The target was an immunoglobulin domain-containing protein from Marmota monax.

Target sequence: MLLQASAEEVLEGESLFLRCHGWRNWKIKKVIYYKDDMALKYSYKNQVFSITNASLNDSGSYFCKGLLQKQPCVSEPLRITVIKGELVREKEIVHSRERREDI

Starting nanobody, numbered sequentially rather than by an antibody scheme: QVQLQESGGGLVQAGGSLRLSCAASGRTGTLVVTGWFRQAPGKEREFVAAVQLLEGTTYYADSVKGRFTISRDNAKNTVFLQMNSLKPEDTAVYYCAGGDVLGDVDDPEDYDYWGKGTQVTVSS

Modelled complex:
Amino acid sequence: MLLQASAEEVLEGESLFLRCHGWRNWKIKKVIYYKDDMALKYSYKNQVFSITNASLNDSGSYFCKGLLQKQPCVSEPLRITVIKGELVREKEIVHSRERREDI
Amino acid sequence: QVQLQESGGGLVQAGGSLRLSCAASGRTGTLVVTGWFRQAPGKEREFVAAVQLLEGTTYYADSVKGRFTISRDNAKNTVFLQMNSLKPEDTAVYYCAGGDVLGDVDDPEDYDYWGKGTQVTVSS
């Protein structure tokens, strides 16, 4: 089970999208999204978790828990960093766009 | 890491009401479900009610539906059990329990944290 993000580095004020993803797109139910071990969002049918207007406080270590084919599963943690625009723009130009296409 | 403390138990006549409280402290952000279980002398611990703390979904045992109401105050990290129309068979120690509860909300083995219990006694 894998946590997917729209980007690992997000501009302040932009949106961050997170999705808990299972092997072969198997159903995941009772999904809980966590940041720094704090439960943030519950989604029975694993809808995308959206954070609009991201702030620096949205930076942290994210993971998800849920039932994959009725089995309890936990994703590996994924670090998300919210940064100021000029820094993200420079880094985005230098790095490929792979990070932004993970969702 | 999470401590749960029940309060509001006591003695009440049949047909009466009580309100139980479960206050959570410590790393309360890890809690997703808070529930109530009860155990009468000589009986196994049984499920009473639960609430999912992120979306507010509530669950009740058939024996208490229509008489008990579970509610939450997330700002105070407190869950309440309003018990109306109490019967002598409701006499038990009531336990607050919490966790992420990915399994069944009525299974005590799916709960990570437990309070010490509060006695509820319903006289005839």
């Amino acid at each position: 089970m894998l946590l997917q993000a729209s980007a690992e580095e997000v501009l302040e004020g932009e949106s961050l999208f997170l999705r808990c993803h299972g092997w072969r797109n198997w159903k995941i139910k009772k999904v809980i999204y966590y940041k720094d071990d704090m439960a943030l969002k519950y989604s029975y049918k694993n809808q995308v978790f959206s954070i609009t207007n991201a702030s620096l406080n949205d930076s942290g270590s994210y993971f998800c828990k849920g039932l994959l084919q009725k089995q309890p599963c936990v994703s590996e943690p994924l670090r998300i960093t919210v940064i100021k625009g000029e820094l993200v723009r420079e880094k985005e130009i230098v790095h490929s766009r792979e990070r932004r296409e993970d969702i | 890491q999470v401590q749960l403390q029940e309060s509001g138990g006591g003695l009440v006549q049949a047909g009466g009401s009580l309100r139980l409280s479960c206050a959570a402290s410590g790393r309360t952000g890890t809690l997703v479900v808070t529930g109530w279980f009860r155990q009468a002398p000589g009986k196994e611990r049984e499920f009473v009610a639960a609430v999912q703390l992120l979306e507010g979904t509530t669950y009740y045992a058939d024996s208490v539906k229509g008489r008990f109401t579970i509610s939450r105050d997330n700002a105070k990290n407190t869950v309440f059990l309003q018990m109306n129309s109490l019967k002598p068979e409701d006499t038990a120690v009531y336990y607050c329990a919490g966790g992420d509860v990915l399994g069944d909300v009525d299974d005590p083995e799916d709960y990570d944290y437990w309070g010490k219990g509060t006695q509820v006694t319903v006289s005839s």

All structures and binding outcomes described here were predicted, not measured.

## Step 1: Thr30 and Asp112

Methionine in place of the binder's Thr30 (CDR1), with glutamate in place of Asp112 (CDR3), appeared beneficial to predicted binding. Threonine had only grazed target Asp37, whereas methionine packed against both Asp37 and Tyr34. Position 112 made no stable contact in either form. A longer nonpolar side chain reaching an aromatic ring was the likelier explanation, although neither mutation was tested alone. This variant became the template, the design on which further mutations were made.

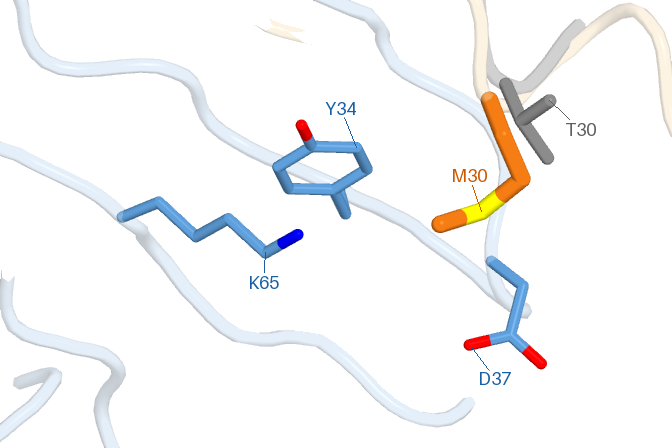
Methionine (orange) in place of Thr30 (gray), with target Tyr34, Asp37 and Lys65 (blue). These views use one predicted model apiece and draw its polar contacts as dashes; the description keeps to bonds found in a majority of the models.

## Step 2: Gln52 and Val101

Phenylalanine in place of Gln52 (CDR2) and leucine in place of Val101 (CDR3) gave a predicted loss of affinity. Phenylalanine lay against target Tyr42, as glutamine had, and leucine added only a glancing contact with target Lys30. Binder Val32 gained contact with Tyr42, but Leu54 and Glu55 lost it, and Leu102 lost its backbone hydrogen bond to Lys30. The rearrangement apparently cost more than it returned, and the template was kept.

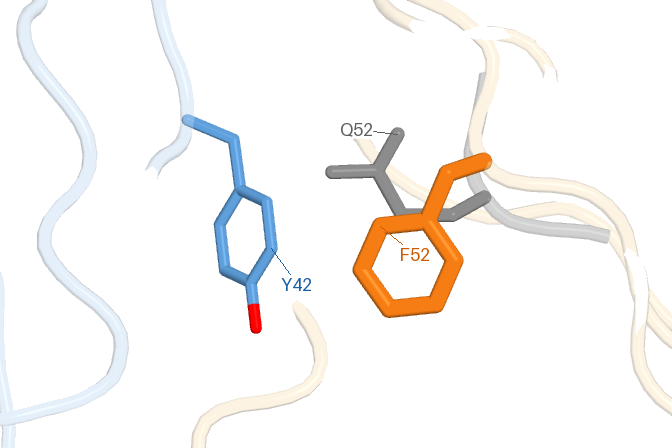
Phenylalanine in place of Gln52, with target Tyr42.

## Step 3: Met30 and Leu102

With aspartate in place of Met30 and tryptophan in place of Leu102 (CDR3), engagement was expected to be severely impaired. In the template, Leu102 packed against target Ile32, Gly66, Leu67 and Pro72, a largely nonpolar patch. The variant could not be placed reliably on the target and was dropped. Tryptophan may have been too bulky, and aspartate may have been repelled by target Asp37.

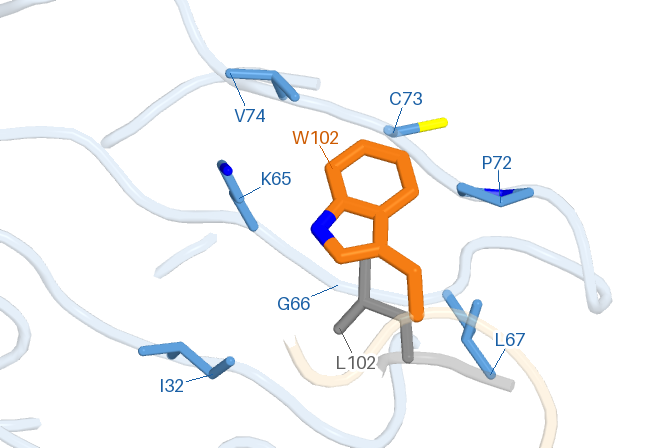
Tryptophan in place of Leu102, with target Ile32, Gly66, Leu67 and Pro72.

## Step 4: Asp100 and Gly103

Leucine in place of Asp100 and phenylalanine in place of Gly103, both in CDR3, appeared highly detrimental to modelled binding. Asp100 had formed a salt bridge with target Lys65, and the Gly103 backbone had hydrogen-bonded to target Lys30. No dependable complex emerged, and the template stood. Leucine could offer the lysine no polar partner, and the loop may have needed glycine's small size or flexibility.

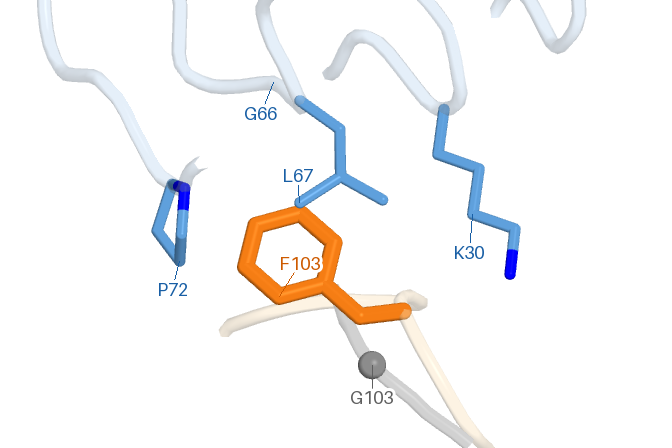
Phenylalanine in place of Gly103, with target Lys30, Gly66, Leu67 and Pro72.

## Step 5: Gln52, Thr57 and Asp110

The variant with phenylalanine in place of Gln52, serine in place of Thr57 (CDR2) and tyrosine in place of Asp110 (CDR3) lost predicted affinity. Position 52 still met target Tyr42, while positions 57 and 110 had no steady partner before or after. Binder Leu102 lost its hydrogen bond to target Lys30 and its packing against Ile32, suggesting an indirect disturbance of CDR3. The template was unchanged.

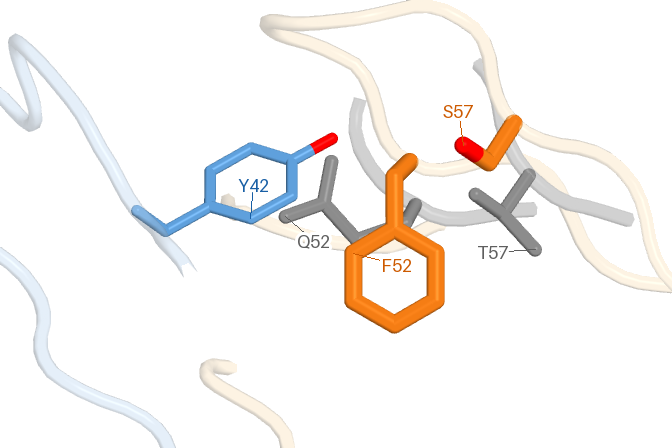
Phenylalanine in place of Gln52 and serine in place of Thr57, with target Tyr42.

## Step 6: Glu55 and Leu102

When the binder took on methionine in place of Glu55 (CDR2) and proline in place of Leu102, its predicted engagement was greatly impaired. Glu55 had rested against target Tyr42, and the Leu102 backbone had bonded to target Lys30. Proline, which restricts the backbone and lacks an amide hydrogen, may have distorted the loop, but the modelled complex was too uncertain to show this. Neither mutation was kept.

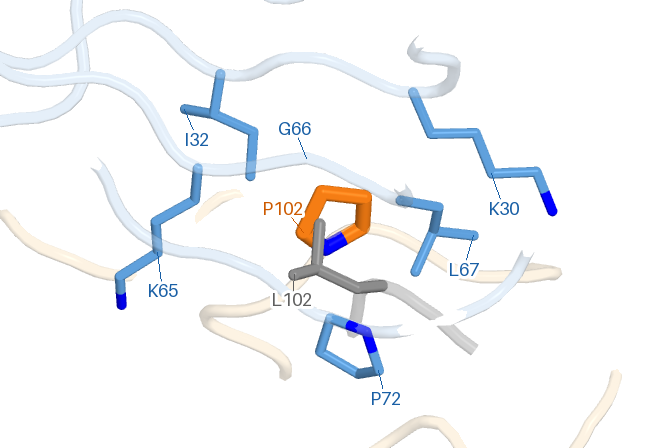
Proline in place of Leu102, with target Lys30, Ile32, Leu67 and Pro72.

## Step 7: Leu102 and Gly103

Threonine in place of Leu102 and histidine in place of Gly103 appeared strongly detrimental to predicted binding. Both original residues had held target Lys30 through backbone hydrogen bonds. The variant found no convincing orientation and was set aside. Threonine probably covered less of the target's nonpolar patch, and histidine may have crowded the turn of the loop.

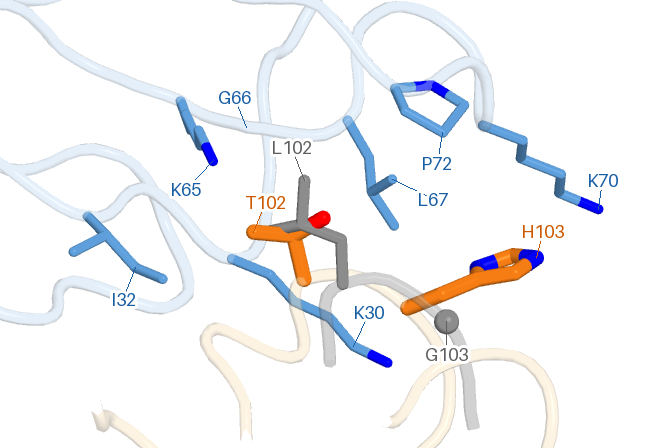
Threonine in place of Leu102 and histidine in place of Gly103, with target Lys30, Ile32, Leu67 and Pro72.

## Step 8: Arg27 and Leu102

Lysine in place of Arg27 (CDR1) and serine in place of Leu102 led to a large predicted affinity loss. Arg27 had formed a salt bridge with target Asp37. Lysine preserved the charge, whereas serine removed the nonpolar bulk that had met target Ile32 and Leu67. Serine therefore seemed the more disruptive mutation, though there was no trustworthy structure to confirm it. The template was retained.

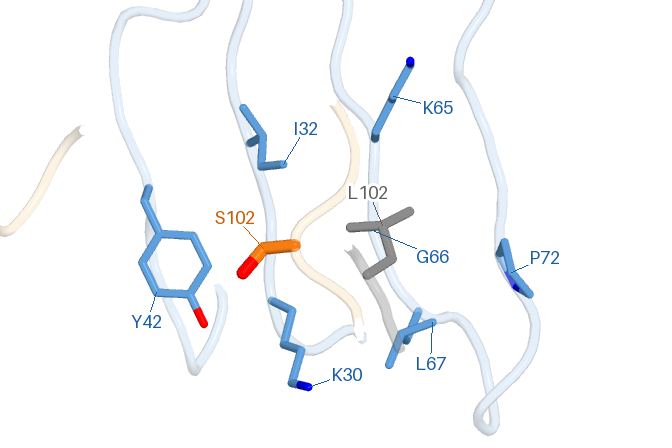
Serine in place of Leu102, overlaid on the template's pose, with target Lys30, Ile32, Leu67 and Pro72.

## Step 9: Leu54 and Leu102

With isoleucine in place of Leu54 (CDR2) and alanine in place of Leu102, the binder was expected to engage far more weakly. Leu54 had lain along the target strand from Ala39 to Tyr42. The new contacts could not be assigned, but altered branching there and a shortened side chain at 102 may have loosened two packing sites at once. Both mutations were discarded.

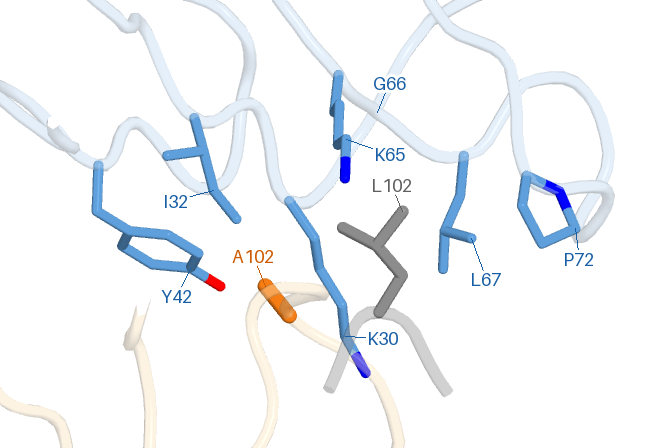
Alanine in place of Leu102, with target Ile32, Tyr42, Leu67 and Pro72.

## Step 10: Met30 and Leu102

Serine in place of Met30 and isoleucine in place of Leu102 appeared very harmful to computed binding. The variant had no well-defined placement and was not pursued. Serine lacked methionine's reach toward target Tyr34. Isoleucine kept leucine's size and hydrophobicity but branched nearer the backbone, which may have fitted poorly against target Ile32, Leu67 and Pro72.

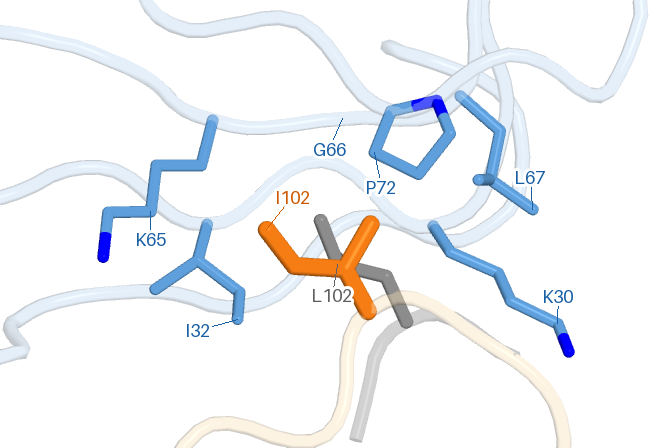
Isoleucine in place of Leu102, with target Ile32, Gly66, Leu67 and Pro72.

## Step 11: Met30 and Gln52

Serine in place of Met30 with asparagine in place of Gln52 left predicted affinity roughly at parity. Serine gave up the packing against target Tyr34 and only brushed Asp37 and Ala39, while the shorter asparagine scarcely reached target Tyr42. Neither original side chain thus seemed essential, which pointed to isoleucine as the main liability in step 10 and tempered the case for methionine in step 1. The template stayed as it was.

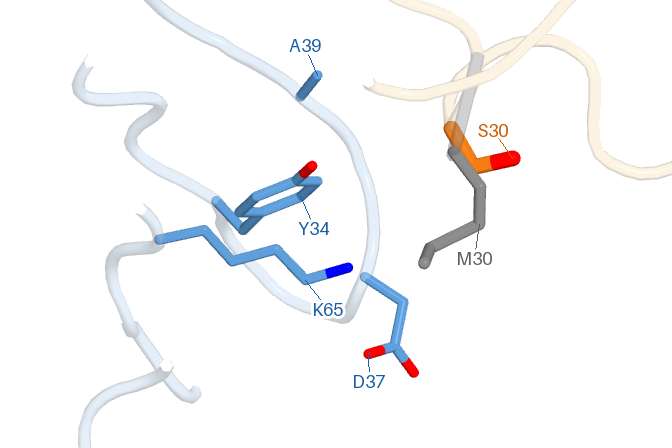
Serine in place of Met30, with target Tyr34, Asp37, Ala39 and Lys65.

## Step 12: Arg27 and Leu102

When the binder carried lysine in place of Arg27 and tyrosine in place of Leu102, its modelled engagement was sharply impaired. The salt bridge to target Asp37 dwindled to a marginal contact. Tyrosine packed against target Lys30 and Ile32, but without leucine's backbone hydrogen bond or its contacts with Gly66, Leu67 and Pro72. A new salt bridge from binder Asp104 to target Lys30 evidently did not compensate, and the variant was dropped.

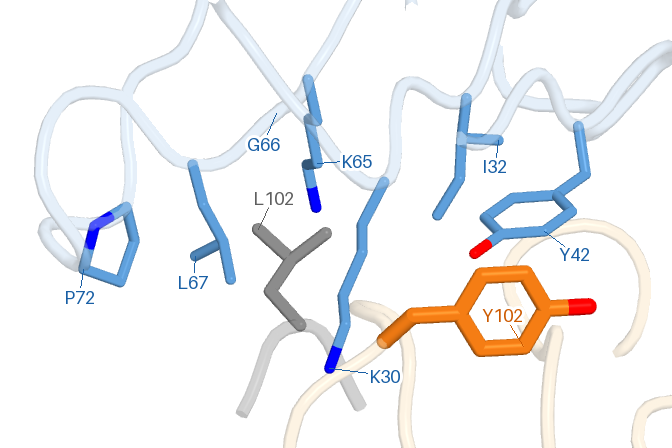
Tyrosine in place of Leu102, with target Lys30, Ile32, Leu67 and Pro72.

## Step 13: Gly29 and Leu102

Tyrosine in place of Gly29 (CDR1) and serine in place of Leu102 appeared severely detrimental to predicted binding. Gly29 had made a backbone-to-backbone hydrogen bond with target Ala39, a close approach that a large ring could obstruct. Serine again removed nonpolar surface from CDR3. No credible complex was obtained, the two effects could not be separated, and the template stood.

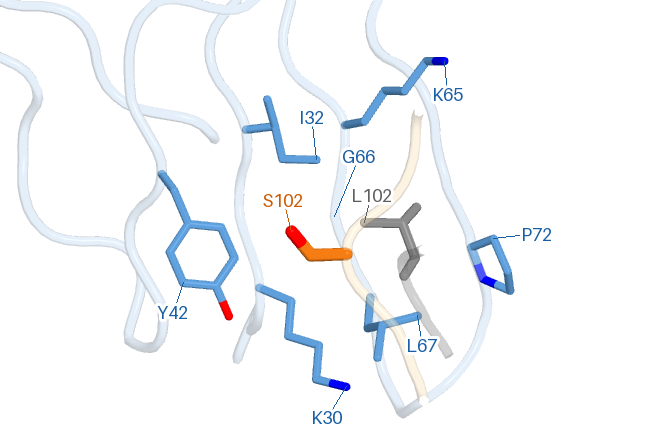
Serine in place of Leu102, superposed on the template's pose, with target Ile32, Tyr42, Leu67 and Pro72.

## Step 14: Asp100 and Gly103

Histidine in place of Asp100 and serine in place of Gly103 produced a steep loss of predicted affinity. The binding geometry was left unresolved, and neither mutation was retained. Histidine removed the charge paired with target Lys65 and added bulk beside it. Taken with step 4, the result also raised the possibility that even a small side chain at 103 disturbed the backbone bond to target Lys30.

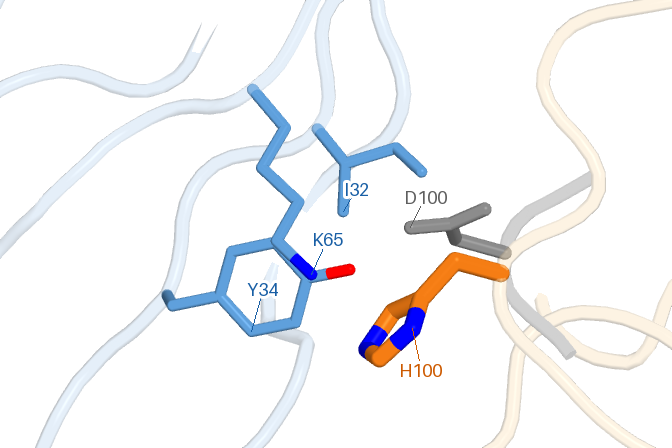
Histidine in place of Asp100, with target Ile32, Tyr34 and Lys65.

## Step 15: Gly29 and Glu55

With leucine in place of Gly29 and lysine in place of Glu55, engagement was predicted to be heavily impaired. The original residues had contacted target Ala39 and Tyr42, respectively, but the variant could not be positioned with confidence. A second poor result without Gly29 suggested that the backbone pairing left little room, although the charge reversal at 55 may have contributed. The template was kept.

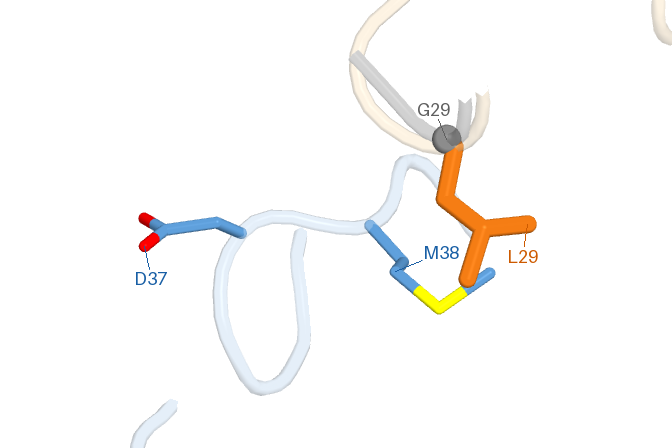
Leucine in place of Gly29, overlaid on the template's pose, with target Asp37 and Met38.

## Step 16: Asp100 and Asp110

Serine in place of Asp100 and tyrosine in place of Asp110 appeared beneficial to modelled binding. Serine exchanged the salt bridge with target Lys65 for a hydrogen bond, and its backbone bonded to target Tyr34. Where Asp110 had lacked a partner, tyrosine packed against target Pro72 and hydrogen-bonded to the Lys70 backbone.

Elsewhere, binder Met30 gained a backbone bond to target Tyr34, Val101 met target Pro72, and Leu102 met target Tyr42. Leu102 gave up its bond to target Lys30 and its packing against Ile32, and binder Gln52 loosened from Tyr42. Since Tyr110 had made no stable contact in step 5, serine may have let CDR3 settle where the ring could reach. Both mutations entered the template.

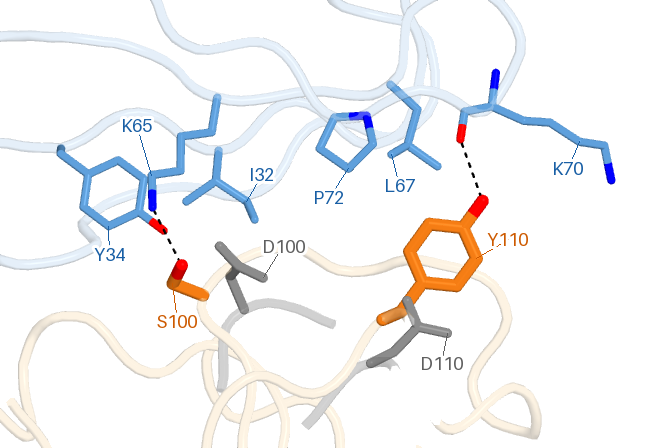
Serine in place of Asp100 and tyrosine in place of Asp110, with target Tyr34, Lys65, Lys70 and Pro72.

## Step 17: Leu31, Val32 and Glu55

Phenylalanine in place of both Leu31 and Val32 (CDR1), with tyrosine in place of Glu55, brought a large predicted affinity loss. Val32 had packed against target Ile32, while Leu31 and Glu55 had only skimmed target Ala39 and Tyr42. Three aromatic rings may have overfilled the interface, although no reliable structure was available to show it. The variant was discarded.

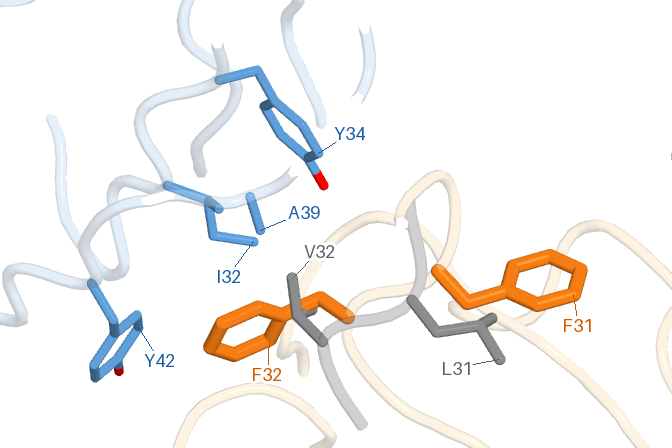
Phenylalanine in place of Leu31 and of Val32, with target Ile32, Tyr34, Ala39 and Tyr42.

## Step 18: Glu55, Val101 and Tyr110

Given aspartate in place of Glu55, alanine in place of Val101 and histidine in place of Tyr110, the binder was expected to engage much less well. Position 55 stayed at the fringe of target Tyr42. Alanine lost valine's packing against target Leu67 and Pro72 and merely brushed Ile32, Tyr34 and Lys65. Histidine held neither target Lys70 nor Pro72, and binder Met30 lost its bond to Tyr34. Uncovering Pro72 was a plausible cause, and the template was unchanged.

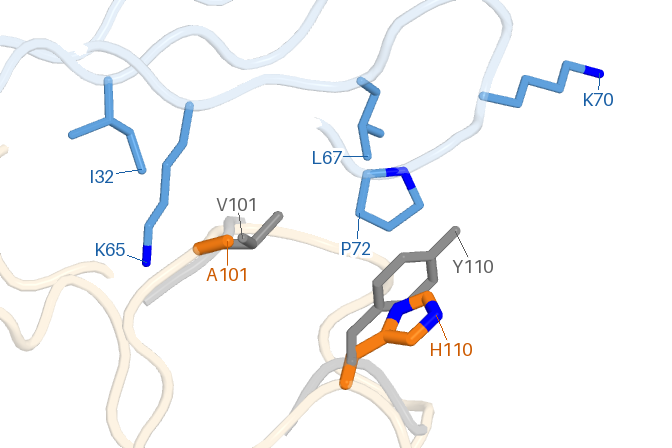
Alanine in place of Val101 and histidine in place of Tyr110, with target Leu67, Lys70 and Pro72.

## Step 19: Gln52, Gly56 and Val101

Phenylalanine in place of Gln52, asparagine in place of Gly56 (CDR2) and leucine in place of Val101 appeared beneficial to predicted binding. Where glutamine had hardly reached target Tyr42, phenylalanine packed against both it and Ile32. Leucine kept target Pro72 but not Leu67, and position 56 still had no steady partner. Binder Glu112 gained a salt bridge with target Lys65, Met30 traded its bond to target Tyr34 for a backbone pairing with Asp37, and Leu54 exchanged target Leu40 and Lys41 for Ile32.

Two of these mutations had lowered predicted affinity as a pair in step 2, so their value probably depended on the remodelled CDR3, on Asn56, or on both. All three were kept.

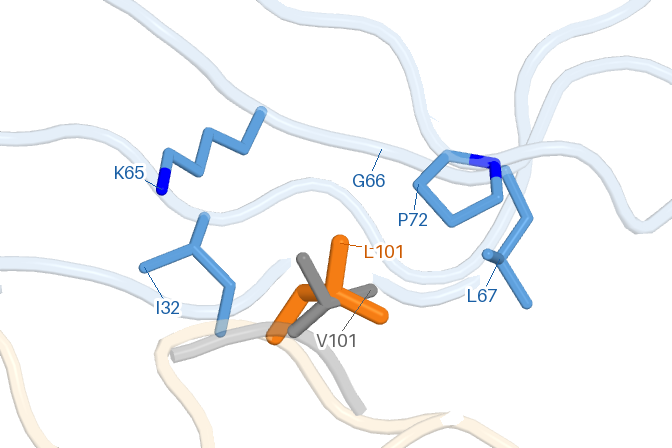
Leucine in place of Val101, with target Ile32, Lys65, Leu67 and Pro72.

## The resulting design

The step 19 variant was the best overall, with far better predicted binding than the starting nanobody and a confidently modelled interface. Its new residues were Met30, Phe52, Asn56, Ser100, Leu101, Tyr110 and Glu112.

Final sequence: QVQLQESGGGLVQAGGSLRLSCAASGRTGMLVVTGWFRQAPGKEREFVAAVFLLENTTYYADSVKGRFTISRDNAKNTVFLQMNSLKPEDTAVYYCAGGSLLGDVDDPEYYEYWGKGTQVTVSS

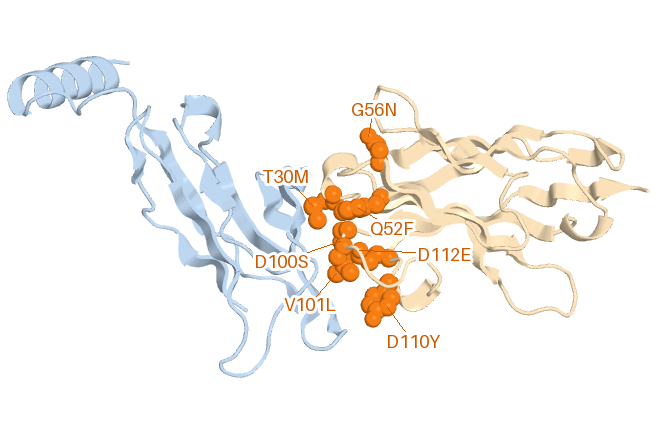
The final complex, with the target pale blue, the binder pale orange and the side chains that differ from the start as orange spheres.

## What the predictions favored

The predictions favored nonpolar cover of two target areas. Binder Val32, Phe52, Leu54 and Leu102 gathered around target Ile32 and Tyr42, while an aliphatic residue at 101 and tyrosine at 110 covered target Pro72. Target Lys65 was best served by a small hydrogen-bonding residue at 100 with glutamate at 112. In CDR1, the preferred arrangement paired Arg27 with target Asp37 and laid Met30 against target Tyr34 and Phe63, though serine at 30 was tolerated in one variant. Glycines at 29 and 103 supplied backbone bonds to target Ala39 and Lys30.

The predictions disfavored replacing Leu102, even with isoleucine, replacing either of those glycines, loading positions 31, 32 and 55 with aromatic rings, and shrinking 101 and 110 together. Because mutations always came in combination, these preferences were inferences, and larger side chains at 52 and 101 were favored only once the surrounding loops had also changed.